Editing a nanobody against a heavy-metal-associated domain from Cetobacterium

The target is a heavy-metal-associated domain-containing protein from Cetobacterium, and the stretch used here may be just one domain of it: MKRKVLINGMSCMNCVRHVKEALEEIPGMESVQVDLATKSAIITGDVAESLIVKVLADHDYEVLEFQQV
The binder is a nanobody, a single antibody domain of 117 residues, and its starting sequence is: QVQLQESGGGLVQPGGSLRLSCAASGSISSFKNMGWYRQAPGKQRELVAAINTRGLTNYADSVKGRFTISRDNAKNTVYLQMNSLKPEDTAVYYCTARSLETGILYWGQGTQVTVSS

The predicted pose of the binder on its target:
């Protein structure tokens, strides 16, 4: 399932790398594409939204919204 | 490169148990997460279970309470203990591992699990 995740706190390319790495640590995550301009990530994988929120929050990134794409 | 070697598949009766193992070898020795997917004929591939280096797990609803994933980080090996097996669990099971350094997700060739009386 492909989803878009809107992420607060992503202000630079180092933040993009950190967000991508954090998302890739989530068990079951398949693909991650992070975009600084839209402050979002496109992800695929059977991963609960609560797990995504928890992992990103542990790395100081706030999830604002999930969108199906 | 990376090679994923699955073992432990086979034929088992309903209600039985199997334990799958998958060892990662090759030039990459560190993985962020490892896991198992399955695909039955005519169906989409689905996640069964996955586990990261810190022990965080993710299970498909259909296997919760029956399957247990674990890993041995020193051996780059992931295990799937499958209990209370049902005919619906019949599928090819694929090991997966994501490289720590590159984020590339690697897939094994698959092992057949058949649950039939």
């Amino acid at each position: 399932m492909k989803r878009k995740v809107l992420i607060n706190g992503m202000s630079c390319m180092n933040c993009v790398r950190h967000v991508k790495e954090a998302l890739e640590e989530i068990p079951g995550m398949e693909s991650v594409q992070v975009d600084l301009a839209t402050k979002s990530a496109i992800i695929t994988g059977d991963v609960a939204e609560s797990l995504i929120v928890k992992v990103l929050a542990d790395h100081d990134y706030e999830v604002l919204e999930f969108q199906q794409v | 490169q990376v090679q994923l070697q699955e073992s432990g598949g086979g034929l088992v009766q309903p209600g039985g148990s199997l334990r799958l193992s998958c060892a990662a070898s090759g030039s990459i020795s560190s993985f962020k997460n490892m896991g198992w997917y399955r695909q039955a004929p005519g169906k989409q591939r689905e996640l069964v279970a996955a586990i990261n280096t810190r022990g965080l797990t993710n299970y498909a609803d259909s296997v919760k309470g029956r399957f247990t994933i674990s890993r041995d980080n020193a051996k780059n090996t992931v295990y799937l203990q499958m209990n209370s097996l049902k005919p619906e669990d019949t599928a090819v099971y694929y090991c997966t591992a994501r490289s720590l350094e590159t984020g590339i997700l690697y897939w094994g060739q698959g092992t057949q699990v058949t649950v039939s009386s």

Residues in both chains are numbered straight along the sequences shown, not by an antibody scheme. None of these proteins was made or tested in a lab: the structures and the effects on binding are all computed.

The site on the target is rich in acid. E21, E24 and E25 sit on a helix, E30 is on a strand nearby, and D46 lies in a loop. Between them runs a less charged patch: the loop residues I26, P27, G28 and M29, with L51 and V55 on a second helix. In the starting model, the nanobody meets the acids with K32, R45 and R54, which form salt bridges with E24, E30 and E25 respectively. A50, N52, L56 and N58 gather around P27, while R98 and L105 in the third loop (CDR3) reach E24 and E30. Each mutant below is compared with the template, the best design up to that point.

The first edit is N52L, in the second binding loop (CDR2). N52 hydrogen-bonds to the backbone of the target's E25 and rests against P27. Leucine is similar in size but has no polar group on its side chain. With N52L, predicted binding weakens greatly. The model no longer settles on a clear placement, so there are no new contacts to read. A likely reason is that leucine cannot replace the hydrogen bond to E25.

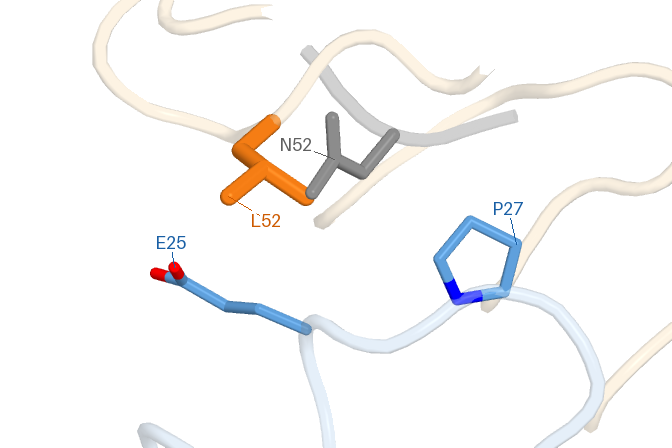
Close-up of N52L with the target's E25 and P27, showing the old side chain in gray, the new one in orange and the target's residues in blue. In every panel, a dashed line is a polar contact in that particular model; some don't hold up in repeat predictions, and the text doesn't count them.

Next comes G55D, also in CDR2. G55 has no lasting contact with the target, and the edit puts a negatively charged side chain where there was none. For G55D, predicted binding to the target is higher. D55 makes no lasting contact either, and N33 loses its hydrogen bond to the backbone of I26 while keeping the one to E24. The contacts do not explain the gain. D55 joins the template.

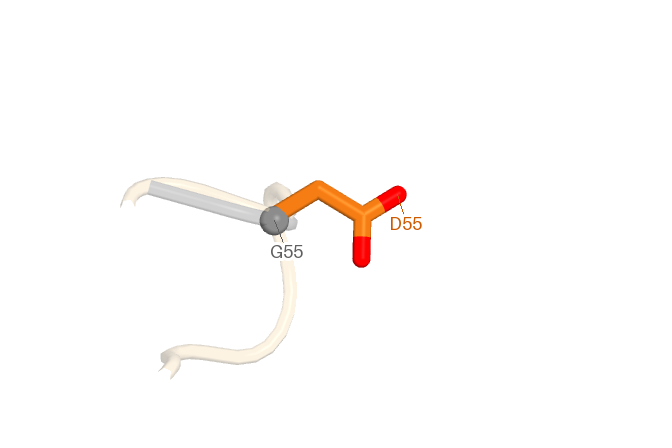
Close-up of G55D, where no target residue is near enough to be drawn.

L100R changes a CDR3 residue that has no steady partner on the target. The new side chain is long and positively charged, in a region facing several glutamates. The interaction between the target and the L100R variant is predicted to be unaffected. R100 does form a salt bridge with E25, and the binder's K32 now touches E25 too. Perhaps the new charge pairing is offset by costs the contacts do not show. The template keeps L100.

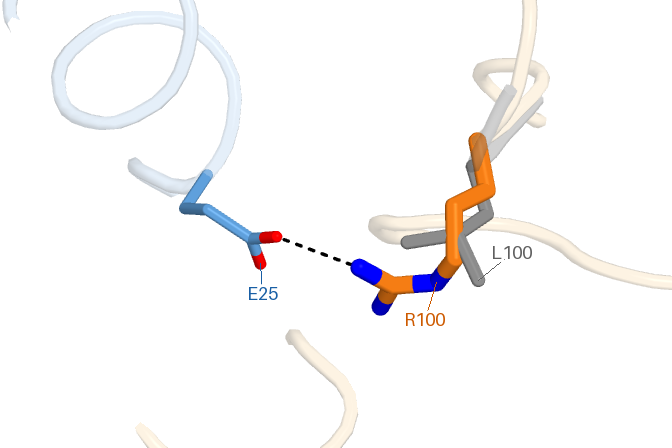
Close-up of L100R with the target's E25.

G103R is another CDR3 edit. G103 only grazes the target's E24, and arginine brings both bulk and positive charge. With G103R, the model expects binding to weaken greatly. R103 gains a salt bridge with E24 and lies against it, but it also sits near K20, a target residue of like charge. Meanwhile K32 and R98 lose their packing against E24, and Y37 loses its packing against E30. The likely reason is that the large side chain displaces contacts that were already working. G103 stays.

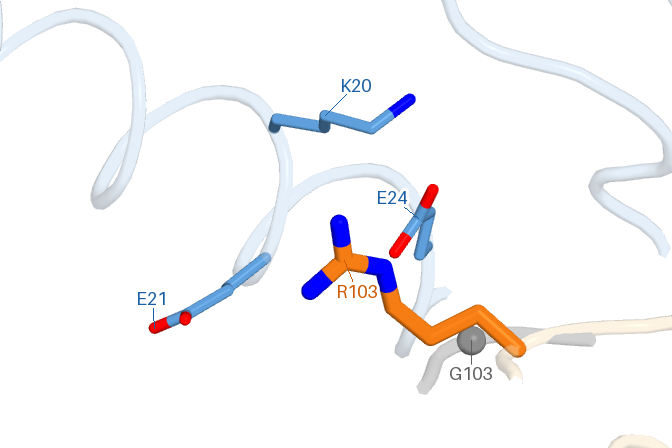
Close-up of G103R with the target's K20, E21 and E24.

T57G trims a CDR2 side chain that makes only light contact with P27. For T57G, predicted binding to the target is lower. G57 still makes light contact with P27 and nothing else changes in the listed contacts, so they do not account for the loss. Glycine does make a backbone more flexible, which may matter here. T57 stays.

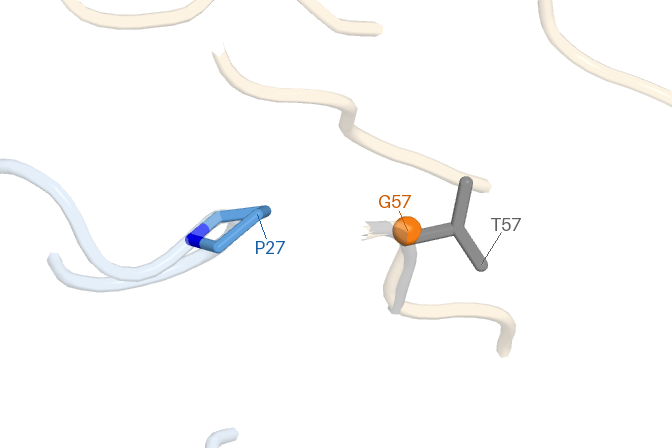
Close-up of T57G with the target's P27.

G103Y returns to the glycine beside E24, this time with a large aromatic side chain that carries no charge. The interaction between the target and the G103Y variant suffers badly in the prediction. No reliable placement emerges, so its contacts cannot be read. Arginine and tyrosine differ in charge but are both far larger than glycine, which suggests that bulk is the problem at this position. The template is unchanged.

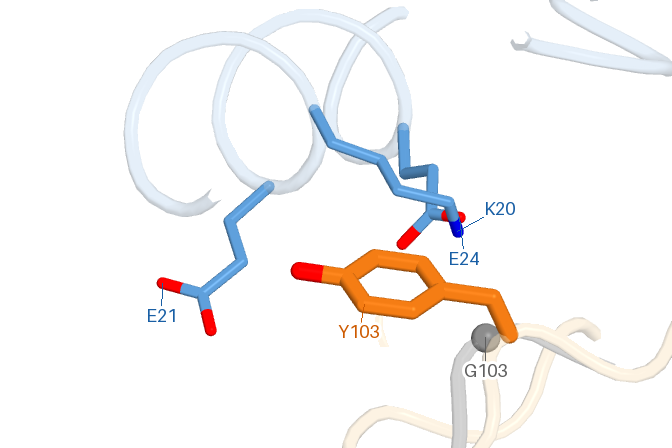
Close-up of G103Y, laid onto the earlier design's pose, with the target's K20, E21 and E24.

L56M swaps one greasy CDR2 side chain for another. L56 lies against P27 and L51 of the target, and methionine is similarly nonpolar but more flexible. With L56M, predicted binding holds steady. M56 keeps both neighbors and adds V55. The extra nonpolar contact brings no visible gain, perhaps because leucine already fills this patch well enough. L56 is kept.

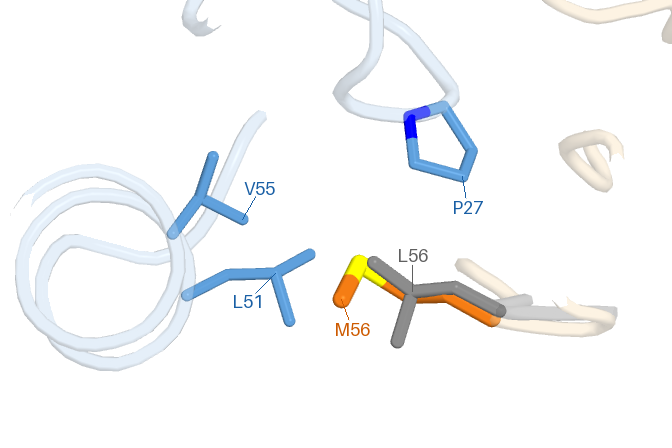
Close-up of L56M with the target's P27, L51 and V55.

R98I alters a CDR3 residue with several roles: R98 lies along E24 and hydrogen-bonds to the backbone of M29 and E30. Isoleucine is shorter, uncharged and nonpolar. For R98I, predicted binding to the target is far lower. The model gives no dependable placement for this mutant. Isoleucine can supply neither the hydrogen bonds nor a positive charge beside E24, which probably explains the drop. R98 stays.

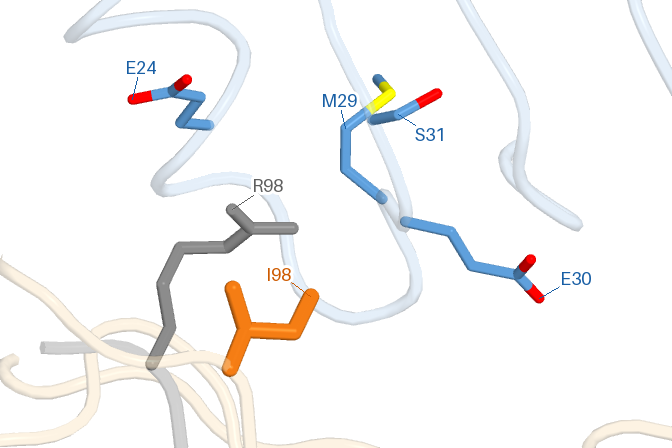
Close-up of R98I with the target's E24, M29, E30 and S31.

N58T is a modest change in CDR2. N58 hydrogen-bonds to the backbone of both P27 and D46, and also rests against P27. Threonine is still polar, but smaller. The interaction between the target and the N58T variant suffers, according to the prediction. T58 keeps its hydrogen bond and packing at P27 but loses the link to D46. That lost link is the likely reason, and N58 remains.

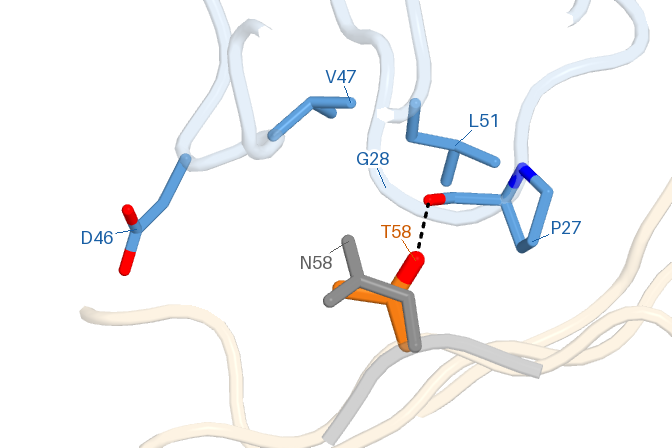
Close-up of N58T with the target's P27, G28, D46, V47 and L51.

R98V puts valine, smaller still than isoleucine, in place of the arginine that serves E24, M29 and E30. With R98V, binding is predicted to weaken greatly. Once more the modelled complex is too uncertain to give contacts. The result fits the isoleucine mutant: a short nonpolar side chain probably cannot stand in for arginine's charge and hydrogen bonds. The template still carries R98.

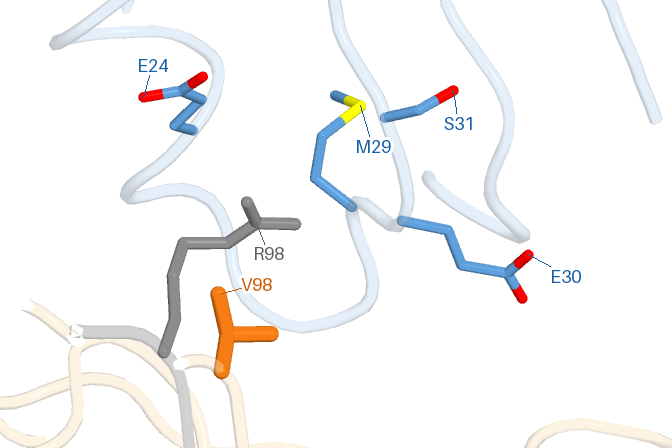
Close-up of R98V with the target's E24, M29, E30 and S31.

N58L tests a nonpolar side chain at the position that hydrogen-bonds to the backbone of P27 and D46. Leucine is close to asparagine in size. For N58L, predicted binding to the target is far lower. The mutant has no trustworthy placement. Leucine's side chain cannot form either hydrogen bond, which probably matters more than any added greasy contact with P27. N58 is retained.

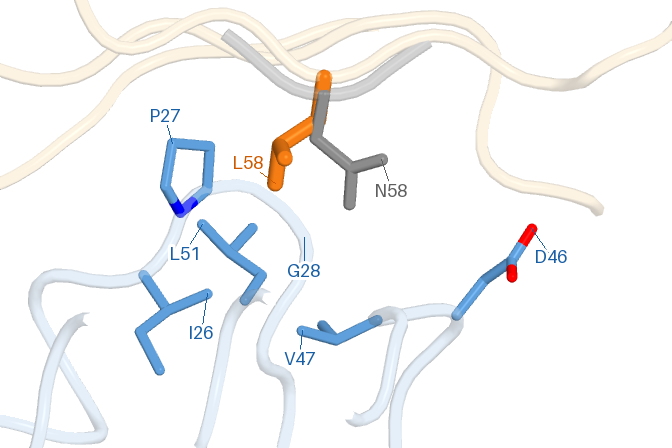
Close-up of N58L, laid onto the earlier design's pose, with the target's I26, P27, G28, D46, V47 and L51.

K32H moves to the first binding loop (CDR1). K32 forms a salt bridge with E24 and lies against it. Histidine is shorter and mostly uncharged at neutral pH. The interaction between the target and the K32H variant suffers in the model. H32 leaves E24 and rests against E25 instead, while N33 regains its hydrogen bond to the backbone of I26. Losing the salt bridge is the likely cost, and the N33 contact does not make up for it. K32 stays.

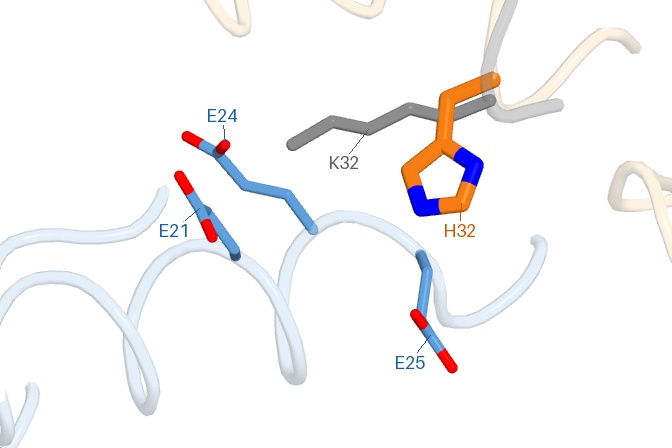
Close-up of K32H with the target's E21, E24 and E25.

N52I tries a branched nonpolar side chain where N52 bonds to the backbone of E25 and touches P27. With N52I, predicted binding weakens greatly. The model again fails to settle on one placement. Like leucine at this position, isoleucine has no side-chain group to make the hydrogen bond, and that is the probable reason. N52 stays.

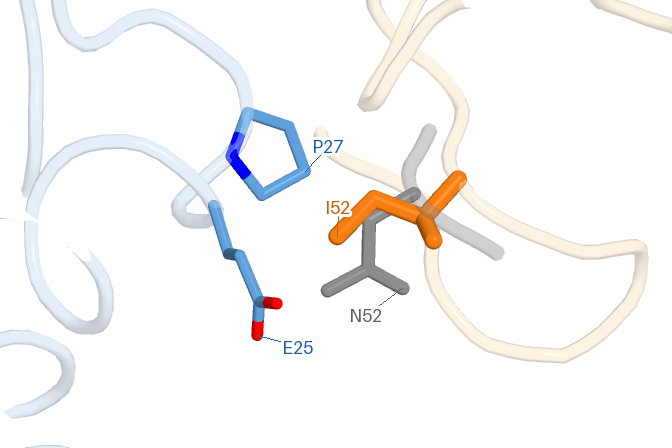
Close-up of N52I with the target's E25 and P27.

I51Y places a bulky aromatic ring in CDR2, where I51 has only slight contact with P27. For I51Y, predicted binding to the target is lower. Y51 touches P27 just as lightly. Elsewhere, the backbone of L47 gains a hydrogen bond to D46, but Y37 loses its hydrogen bond to E30. The larger side chain may disturb its surroundings, though the contacts explain the loss only in part. I51 is kept.

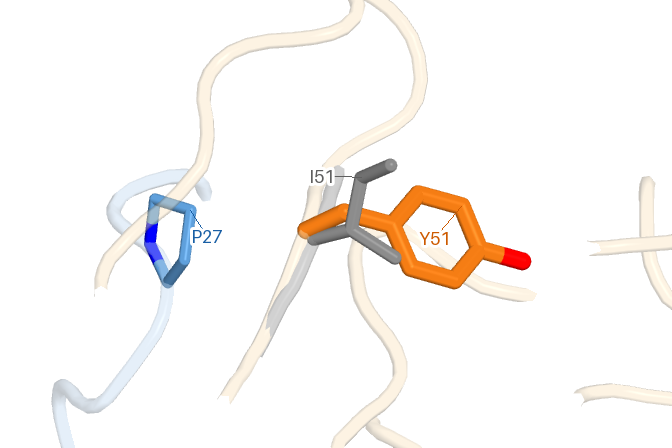
Close-up of I51Y with the target's P27.

N33T is a CDR1 edit. In the template, N33 hydrogen-bonds to the backbone of E24. Threonine is smaller, and its side chain is part polar and part nonpolar. The interaction between the target and the N33T variant benefits, by the model's estimate. T33 gives up the hydrogen bond and lies against E25 instead. Threonine's smaller size may suit this spot better, but the contacts alone would not have foretold a gain. T33 joins D55 in the template.

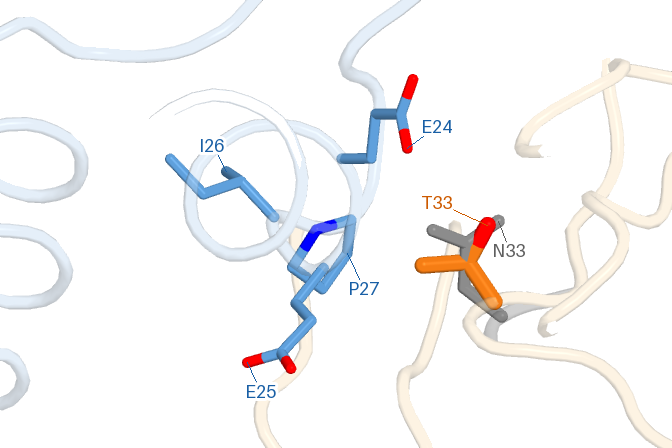
Close-up of N33T with the target's E24, E25, I26 and P27.

N58K gives the position a long, positively charged side chain close to the acidic D46. N58 still holds the backbone of P27 and D46 in the template. With N58K, predicted binding weakens. K58 forms a salt bridge with D46 and touches both D46 and P27, and R54 pairs with E25. In exchange, the hydrogen bonds to the backbone are gone and L47 no longer packs against D46. The new charge pairs apparently do not repay those losses. N58 stays.

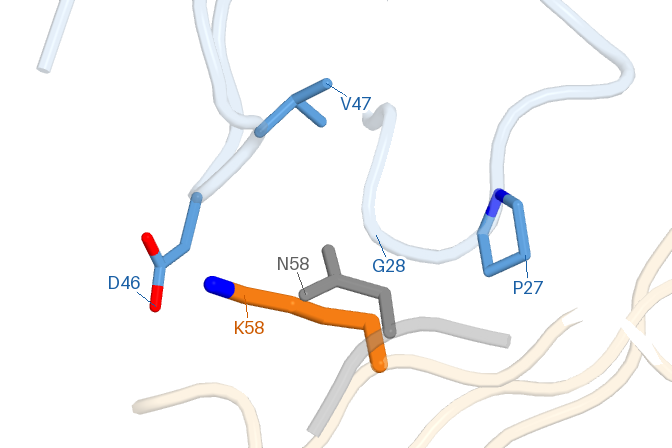
Close-up of N58K with the target's P27, G28, D46 and V47.

L56I reshapes the nonpolar side chain that lies against P27 and L51. Isoleucine is the same size as leucine but branches differently. For L56I, predicted binding to the target is steady. I56 keeps P27 and loses L51, so contact with L51 seems to add little here. The template keeps L56.

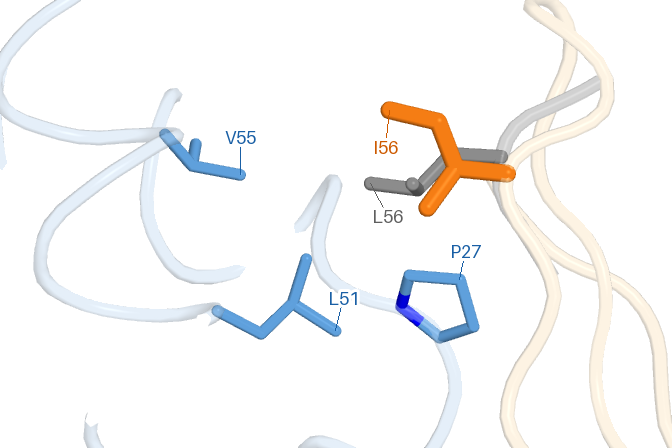
Close-up of L56I with the target's P27, L51 and V55.

The best design overall is therefore the starting nanobody with two edits, G55D and N33T: QVQLQESGGGLVQPGGSLRLSCAASGSISSFKTMGWYRQAPGKQRELVAAINTRDLTNYADSVKGRFTISRDNAKNTVYLQMNSLKPEDTAVYYCTARSLETGILYWGQGTQVTVSS

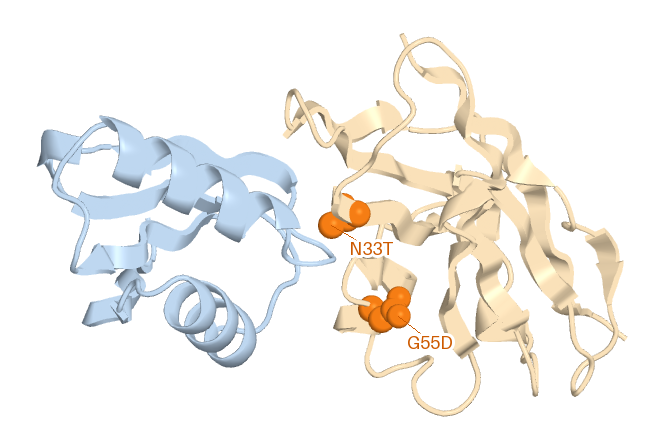
The whole final complex, with the target in pale blue, the binder in pale orange and the side chains that differ from the start as orange spheres.

Its predicted binding is far better than the starting design's, though the modelled interface earns only moderate confidence.

What does this target want from a binder? The predictions favor polar side chains that reach its backbone. Asparagine does best at 52, beside E25 and P27, and at 58, beside P27 and D46. Nonpolar replacements fail badly at both, and at 58 neither threonine nor lysine matches it. Position 98 favors arginine, which serves E24, M29 and E30 together; short nonpolar side chains there are best avoided.

Positive charge suits the acidic surface, but only in the right place. Lysine at 32 outdoes histidine, while new charges at 58, 100 and 103 form salt bridges without improving the prediction. At 103, glycine is favored and bulk is a risk. Position 56 needs a nonpolar side chain to cover P27, and leucine, methionine and isoleucine serve about equally well.

Threonine at 33 and aspartate at 55 are each favored over the original residue, for reasons the contacts leave open. The same doubt covers keeping T57 rather than glycine and I51 rather than tyrosine. R45, which pairs with E30, and L47, A50 and L105 also belong to the interface, but no edit tested them, so their importance is only inferred from the model.